# Side-chain swaps in a nanobody against an AsnC family regulator

A surface that mixes acidic and basic side chains with amides and an exposed tyrosine poses a chemical problem: a binder must cover it while replacing the hydrogen bonds those groups make with water. The site studied here lay on the helices, loops and a strand of an AsnC family transcriptional regulator from Nitrososphaerota.

Target sequence: MIHEILVICNDGKRDYAIERLKEFQDIQTIEQRKNQNEILAKVESDDKNYVTTNVVQRIQAIDGIDQASIRPL

Starting nanobody: QVQLQESGGGLVQPGGSLRLSCAASGFISSNSELSWVRQAPGEGREWVSSINVKSGSPFYAKSVKGRFTIARDNVKNTLYLLMDSLKSDDTAVYYCAKSSPTGGGTSVSWGQGTQVTVSS

Here is the predicted structure of the unmutated complex.
Amino acid sequence: MIHEILVICNDGKRDYAIERLKEFQDIQTIEQRKNQNEILAKVESDDKNYVTTNVVQRIQAIDGIDQASIRPL
Amino acid sequence: QVQLQESGGGLVQPGGSLRLSCAASGFISSNSELSWVRQAPGEGREWVSSINVKSGSPFYAKSVKGRFTIARDNVKNTLYLLMDSLKSDDTAVYYCAKSSPTGGGTSVSWGQGTQVTVSS
Repeated sequence: MIHEILVICNDGKRDYAIERLKEFQDIQTIEQRKNQNEILAKVESDDKNYVTTNVVQRIQAIDGIDQASIRPL
Repeated sequence: QVQLQESGGGLVQPGGSLRLSCAASGFISSNSELSWVRQAPGEGREWVSSINVKSGSPFYAKSVKGRFTIARDNVKNTLYLLMDSLKSDDTAVYYCAKSSPTGGGTSVSWGQGTQVTVSS
């Protein structure tokens, strides 16, 4: 199952956030959105608890990230 | 699949310390990430800390940074969480988890949990 995570960065922090997200072994793809502060990360896993805790909450802990949330399908 | 068993939980006073252990049976590849996640009664699961097996790089939730330390002993195949300056808010069941890439995504194994109670 593919989970889409919308990541909202503080101004000027998107490049730093992208480099931190590349350190995640769980993230399959990282896409820059048209909005300069937005990243779309994709995670493939059948374990929803893991995605909502270990991936989303770990993203939320990165300096320069304002919000991270799973997008509805 | 790797089997995970937590231990070391208990009752402790605020300001106290505990060390949790997570013994792994089976191989843990360098592509793996090891984690601690906790769940208080009536709450959702909260990510606490992770360590990358290959790099040894640790990561912490803001609520525990500076108080908790994640560490791994490769020889004993054991993950640790050293908890200092414990608060009542740290009361929870603590689970360890292992995640590894597969051909089509991420495979996850969870332990059974160990109870930590910080009495006021």

Residues were numbered sequentially along each chain, without an antibody numbering scheme. All structures were computed, and all outcomes were predicted from their interfaces rather than measured. Each variant was made from, and compared with, the best design so far, called the incumbent.

## 1. Phenylalanine 59 to aspartate

In the binder's CDR2, Phe59 rested against target Arg58. The variant greatly underperformed in silico. It had no reliable pose, suggesting that a short carboxylate could not replace an aromatic face against the arginine, despite their opposite charges.

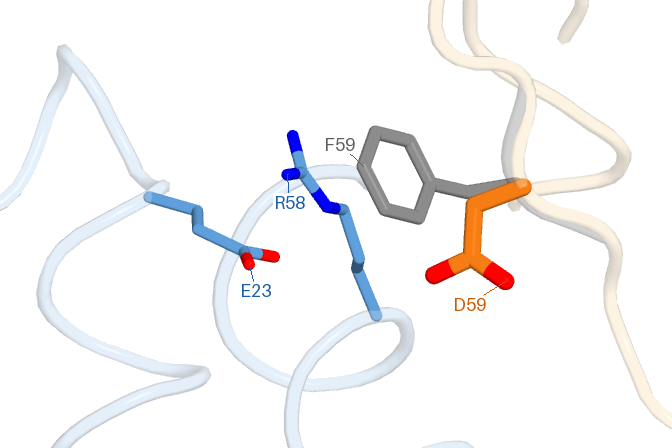
Phenylalanine 59 (gray) to aspartate (orange), overlaid on the incumbent's pose, with target Glu23 and Arg58 (blue). The close-ups each come from a single predicted structure, whose polar contacts are dashed; the text counts only contacts that most of the models share.

## 2. Valine 108 to arginine

Val108 of CDR3 lay against target Asp47 and Tyr50. With arginine, binding was far less likely, by the model. No dependable complex emerged; the long side chain may have been too large for this spot, even beside an acid.

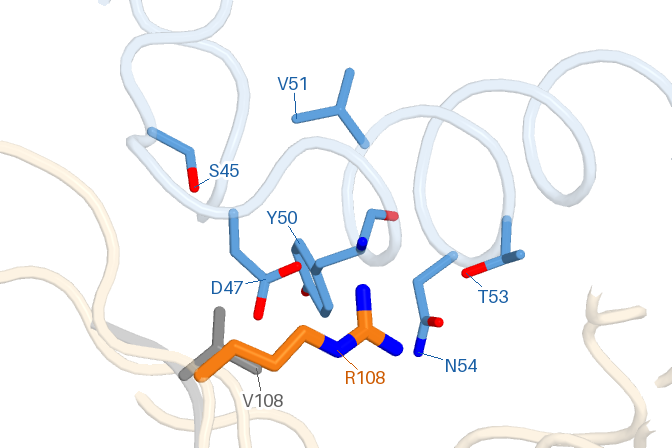
Valine 108 to arginine, overlaid on the incumbent's pose, with target Asp47, Tyr50 and Asn54.

## 3. Serine 55 to aspartate

Ser55 in CDR2 made no consistent target contact. The predicted effect was positive, and the variant became the incumbent. Asp55 also lacked a steady partner. Elsewhere, binder Thr106 gained a backbone hydrogen bond to target Ser45, while binder Trp47 lost contact with target Ala61. No direct contact explained the gain.

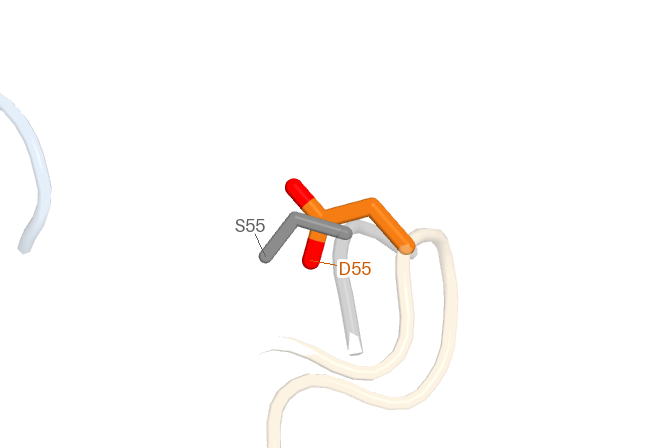
Serine 55 to aspartate, with no target residue near enough to draw.

## 4. Valine 108 to tryptophan

This swap placed a large aromatic group where binder Val108 met target Asp47 and Tyr50. The variant was expected to be a much weaker binder. As with arginine, its placement was uncertain, consistent with limited room at this position.

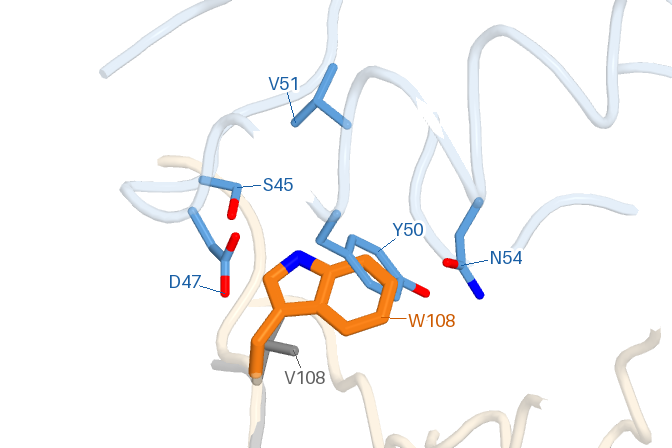
Valine 108 to tryptophan, overlaid on the incumbent's pose, with target Asp47 and Tyr50.

## 5. Serine 32 to leucine and serine 35 to threonine

In CDR1, Ser32 grazed target Gln25 and Ser35 hydrogen-bonded to target Asn54. The pair had a strongly negative predicted effect. Leu32 found no steady contact, while Thr35 kept the bond and added packing against Asn54. These modest changes did not explain the loss.

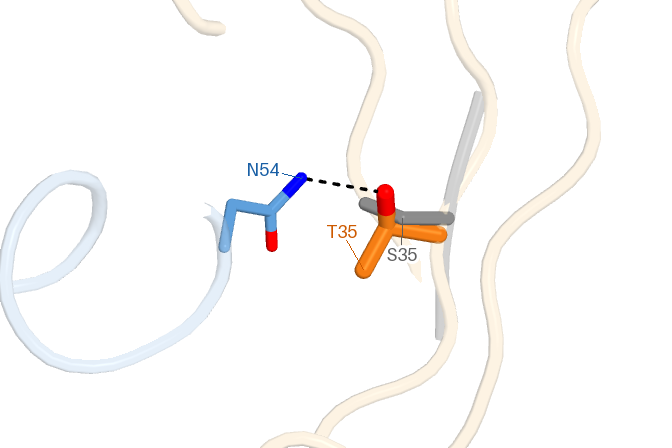
Serine 35 to threonine, with target Asn54.

## 6. Asparagine 31 to serine and serine 35 to threonine

The same swap opposite target Asn54 accompanied one at CDR1 Asn31, which brushed target Gln25. This variant underperformed in silico. Ser31 gained a backbone hydrogen bond to Gln25, and Thr35 again bonded to and pressed against Asn54. Threonine's extra methyl was a plausible shared liability, but was never tested alone.

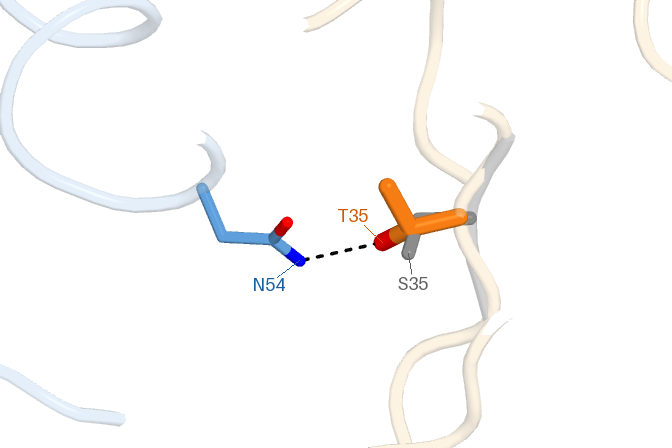
Serine 35 to threonine, beside target Asn54.

## 7. Asparagine 31 to alanine and threonine 106 to tyrosine

Binder Asn31 lightly touched target Gln25. Thr106 in CDR3 hydrogen-bonded to target Asp26 and made backbone bonds with Glu44 and Ser45. By the model, the variant was less likely to bind.

Tyr106 kept the backbone bonds, traded the Asp26 bond for one to the Gln25 backbone, and lay against target Gln25, Asp26 and Tyr50. Elsewhere in the binder, Ala31 had no steady contact, Asn52 gained a bond to Gln25, and Ser99 lost its bond to Tyr50. The added packing may not have repaid the lost interactions.

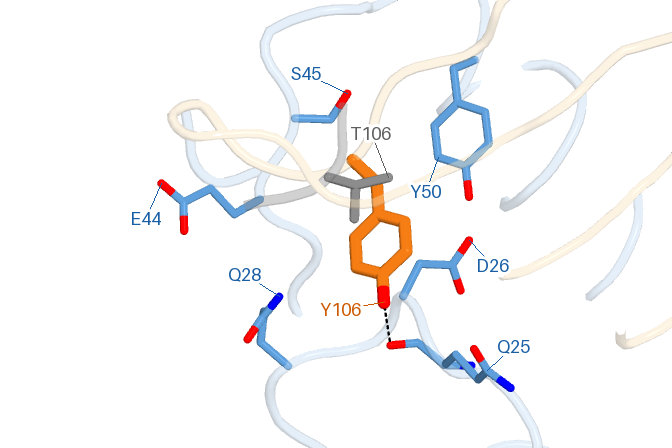
Threonine 106 to tyrosine, with target Gln25, Asp26, Glu44, Ser45 and Tyr50.

## 8. Phenylalanine 59 to valine and glycine 105 to serine

Binder Phe59 contacted target Arg58, while Gly105 in CDR3 skimmed target Gln28 and Glu44. The predicted effect was negative. Val59 still reached Arg58, Ser105 settled against Glu44, and binder Gly104 gained a backbone bond to Gln28. Losing the ring could account for both results at position 59, although losing glycine's flexibility might also have mattered.

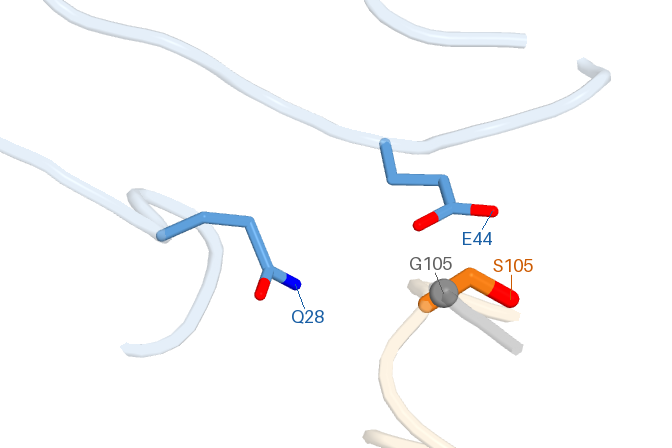
Glycine 105 to serine, with target Gln28 and Glu44.

## 9. Glutamate 33 to aspartate and threonine 106 to tyrosine

Glu33 in CDR1 formed a salt bridge with target Arg58, near the like-charged target Asp26. Binder Thr106 bonded to target Asp26, Glu44 and Ser45. The combination underperformed severely in silico and could not be placed reliably. Tyr106 had previously permitted a pose, so suspicion fell on aspartate's shorter reach, though that swap was not isolated.

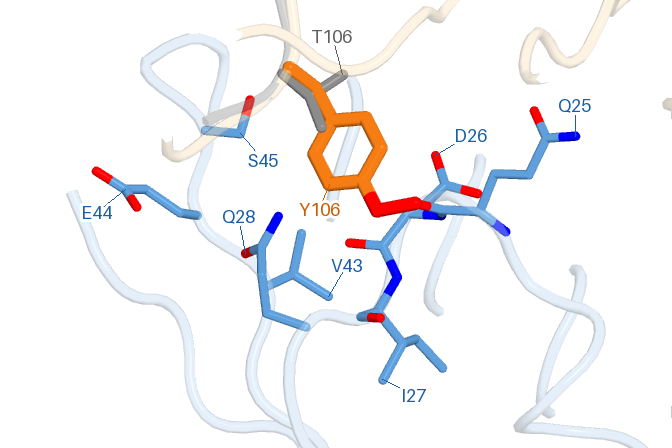
Threonine 106 to tyrosine, with target Gln25, Asp26, Glu44 and Ser45.

## 10. Glutamate 33 to glutamine

This swap preserved the length of binder Glu33 but removed its charge near target Asp26 and Arg58. A much weaker binder was expected, and the pose was unresolved. The carboxylate apparently contributed more than any repulsion from Asp26 cost.

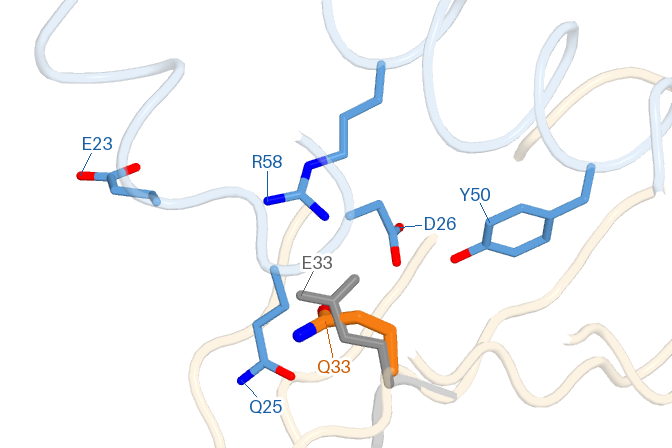
Glutamate 33 to glutamine, overlaid on the incumbent's pose, with target Asp26, Tyr50 and Arg58.

## 11. Asparagine 52 to tyrosine

Asn52 in CDR2 only just reached target Gln25. The variant outperformed the incumbent in silico and replaced it. Tyr52 lay against Gln25 and hydrogen-bonded to target Arg58 and the backbone of Glu23 and Gln25. Binder Glu33 exchanged its salt bridge for hydrogen bonds to target Tyr50 and Asn54, while binder Ser99 lost its bond to Tyr50. The ring probably spanned a gap, bringing its hydroxyl to partners beyond asparagine's reach.

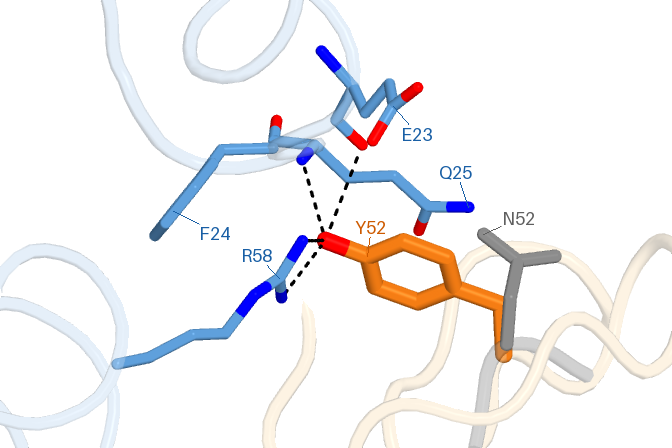
Asparagine 52 to tyrosine, with target Glu23, Phe24, Gln25 and Arg58.

## 12. Proline 58 to threonine and threonine 102 to glycine

Neither Pro58 in CDR2 nor Thr102 in CDR3 contacted the target steadily. The variant was more likely to bind, by the model, and both swaps were carried forward. The new residues also lacked steady contacts, but binder Pro101 now rested on target Gln25 and Asp26. Greater backbone freedom may have let the loops settle, though neither swap could be credited alone.

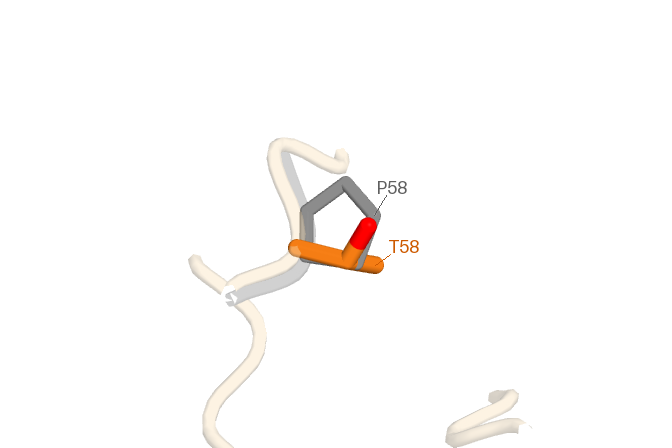
Proline 58 to threonine, with no target residue close enough to show.

## 13. Threonine 106 to aspartate and valine 108 to glutamate

Both CDR3 residues touched target Tyr50; Thr106 also made backbone bonds with target Glu44 and Ser45, and Val108 contacted target Asp47. The predicted effect was strongly negative. No trustworthy pose resulted, plausibly because two new carboxylates faced an already acidic stretch.

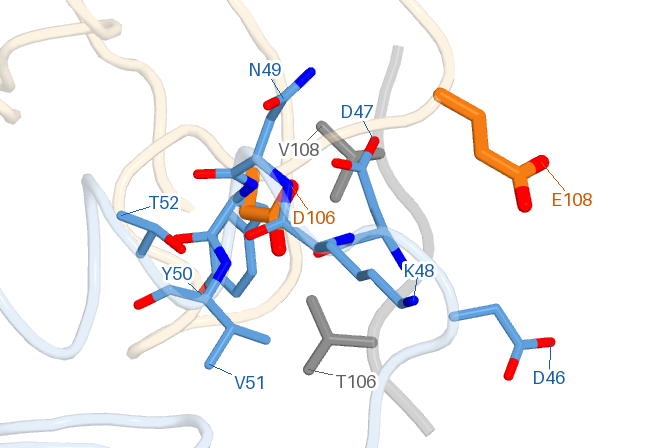
Threonine 106 to aspartate and valine 108 to glutamate, overlaid on the incumbent's pose, with target Asp46, Asp47 and Tyr50.

## 14. Tyrosine 52 to arginine and aspartate 55 to serine

Binder Tyr52 engaged target Glu23, Gln25 and Arg58, whereas binder Asp55 had no steady partner. The model made this variant far less likely to bind. Arg52 bonded to Gln25 and the Glu23 backbone but brought positive charge beside Arg58. Binder Glu33 regained its salt bridge and lost its bonds to target Tyr50 and Asn54. Repulsion probably contributed, as may the reversal of the earlier swap at position 55.

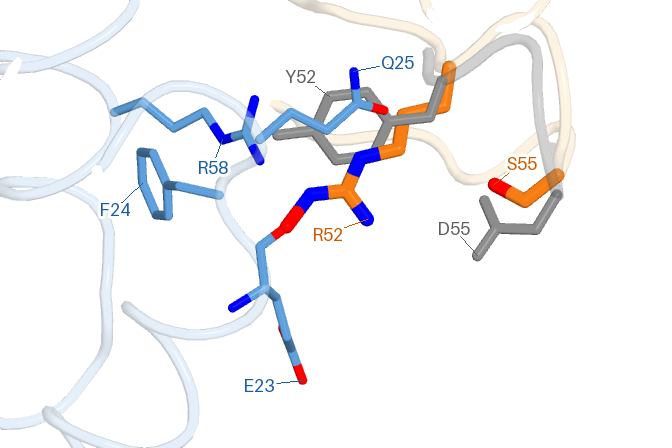
Tyrosine 52 to arginine and aspartate 55 to serine, with target Glu23, Gln25 and Arg58.

## 15. Serine 32 to threonine and serine 99 to glycine

Binder Ser32 grazed target Gln25, and Ser99 in CDR3 sat against target Tyr50. In silico, the pair underperformed by a wide margin. The complex was poorly defined; glycine may have removed support for Tyr50, or branching at position 32 may have disturbed CDR1.

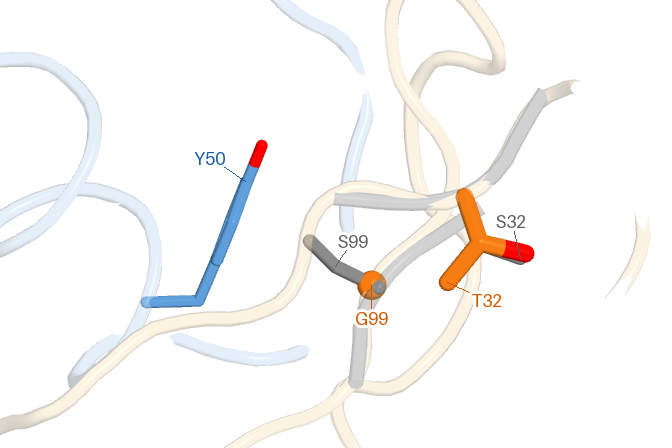
Serine 99 to glycine and serine 32 to threonine, overlaid on the incumbent's pose, with target Tyr50.

## 16. Serine 50 to arginine

Ser50 in CDR2 made only glancing contact with target Asn54. The swap was expected to give a far weaker binder. No convincing pose was found, suggesting that arginine crowded a space suited to a small residue.

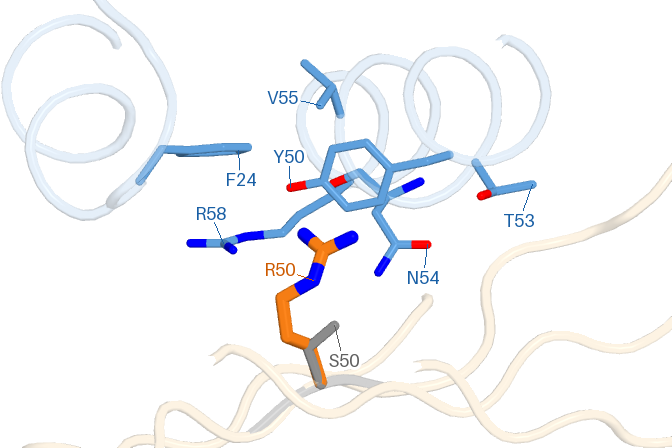
Serine 50 to arginine, overlaid on the incumbent's pose, with target Tyr50, Asn54 and Arg58.

## 17. Tyrosine 52 to asparagine

This swap restored the starting residue where binder Tyr52 met target Glu23, Gln25 and Arg58. Its predicted effect was negative. Asn52 again merely brushed Gln25, and binder Glu33 returned to Arg58, giving up its bonds to target Tyr50 and Asn54. The isolated reversal supported a contribution from tyrosine itself.

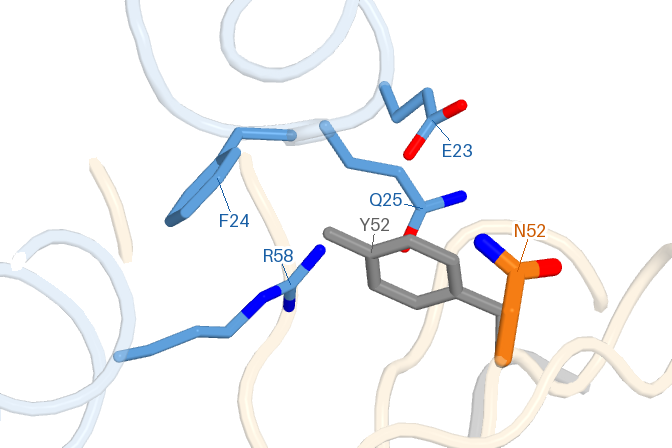
Tyrosine 52 to asparagine, with target Glu23, Gln25 and Arg58.

## The final design and what the predictions favored

The best design was variant 12, expected to be a much stronger binder than the start. It carried asparagine 52 to tyrosine, serine 55 to aspartate, proline 58 to threonine and threonine 102 to glycine.

Final sequence: QVQLQESGGGLVQPGGSLRLSCAASGFISSNSELSWVRQAPGEGREWVSSIYVKDGSTFYAKSVKGRFTIARDNVKNTLYLLMDSLKSDDTAVYYCAKSSPGGGGTSVSWGQGTQVTVSS

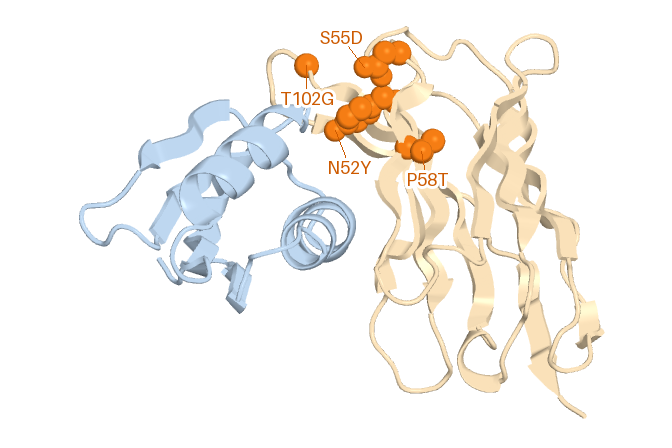
The final complex, with the target pale blue, the binder pale orange and the changed side chains as orange spheres.

The predictions favored aromatic binder residues around target Arg58: Phe59 for packing, and Tyr52 for both packing and hydrogen bonds to the nearby loop. Around target Tyr50, they favored the binder's compact Ser99, Thr106 and Val108, with Thr106 pairing backbone to backbone with target Glu44. Binder Glu33 and Ser35 supplied hydrogen bonds to target Asn54. The framework, never varied, also carried much of the interface, notably Trp47 along the target helix and Trp110 against target Asp47, Asn49 and Tyr50.

The predictions disfavored bulk at binder position 108, arginine at 50 and a neutral amide at 33. Paired swaps also cautioned against acids at 106 and 108, positive charge at 52 and threonine at 35. Added contacts alone were a poor guide: the favored design kept its close-fitting residues, extended one side chain to reach polar partners, and adjusted loop positions outside the direct interface.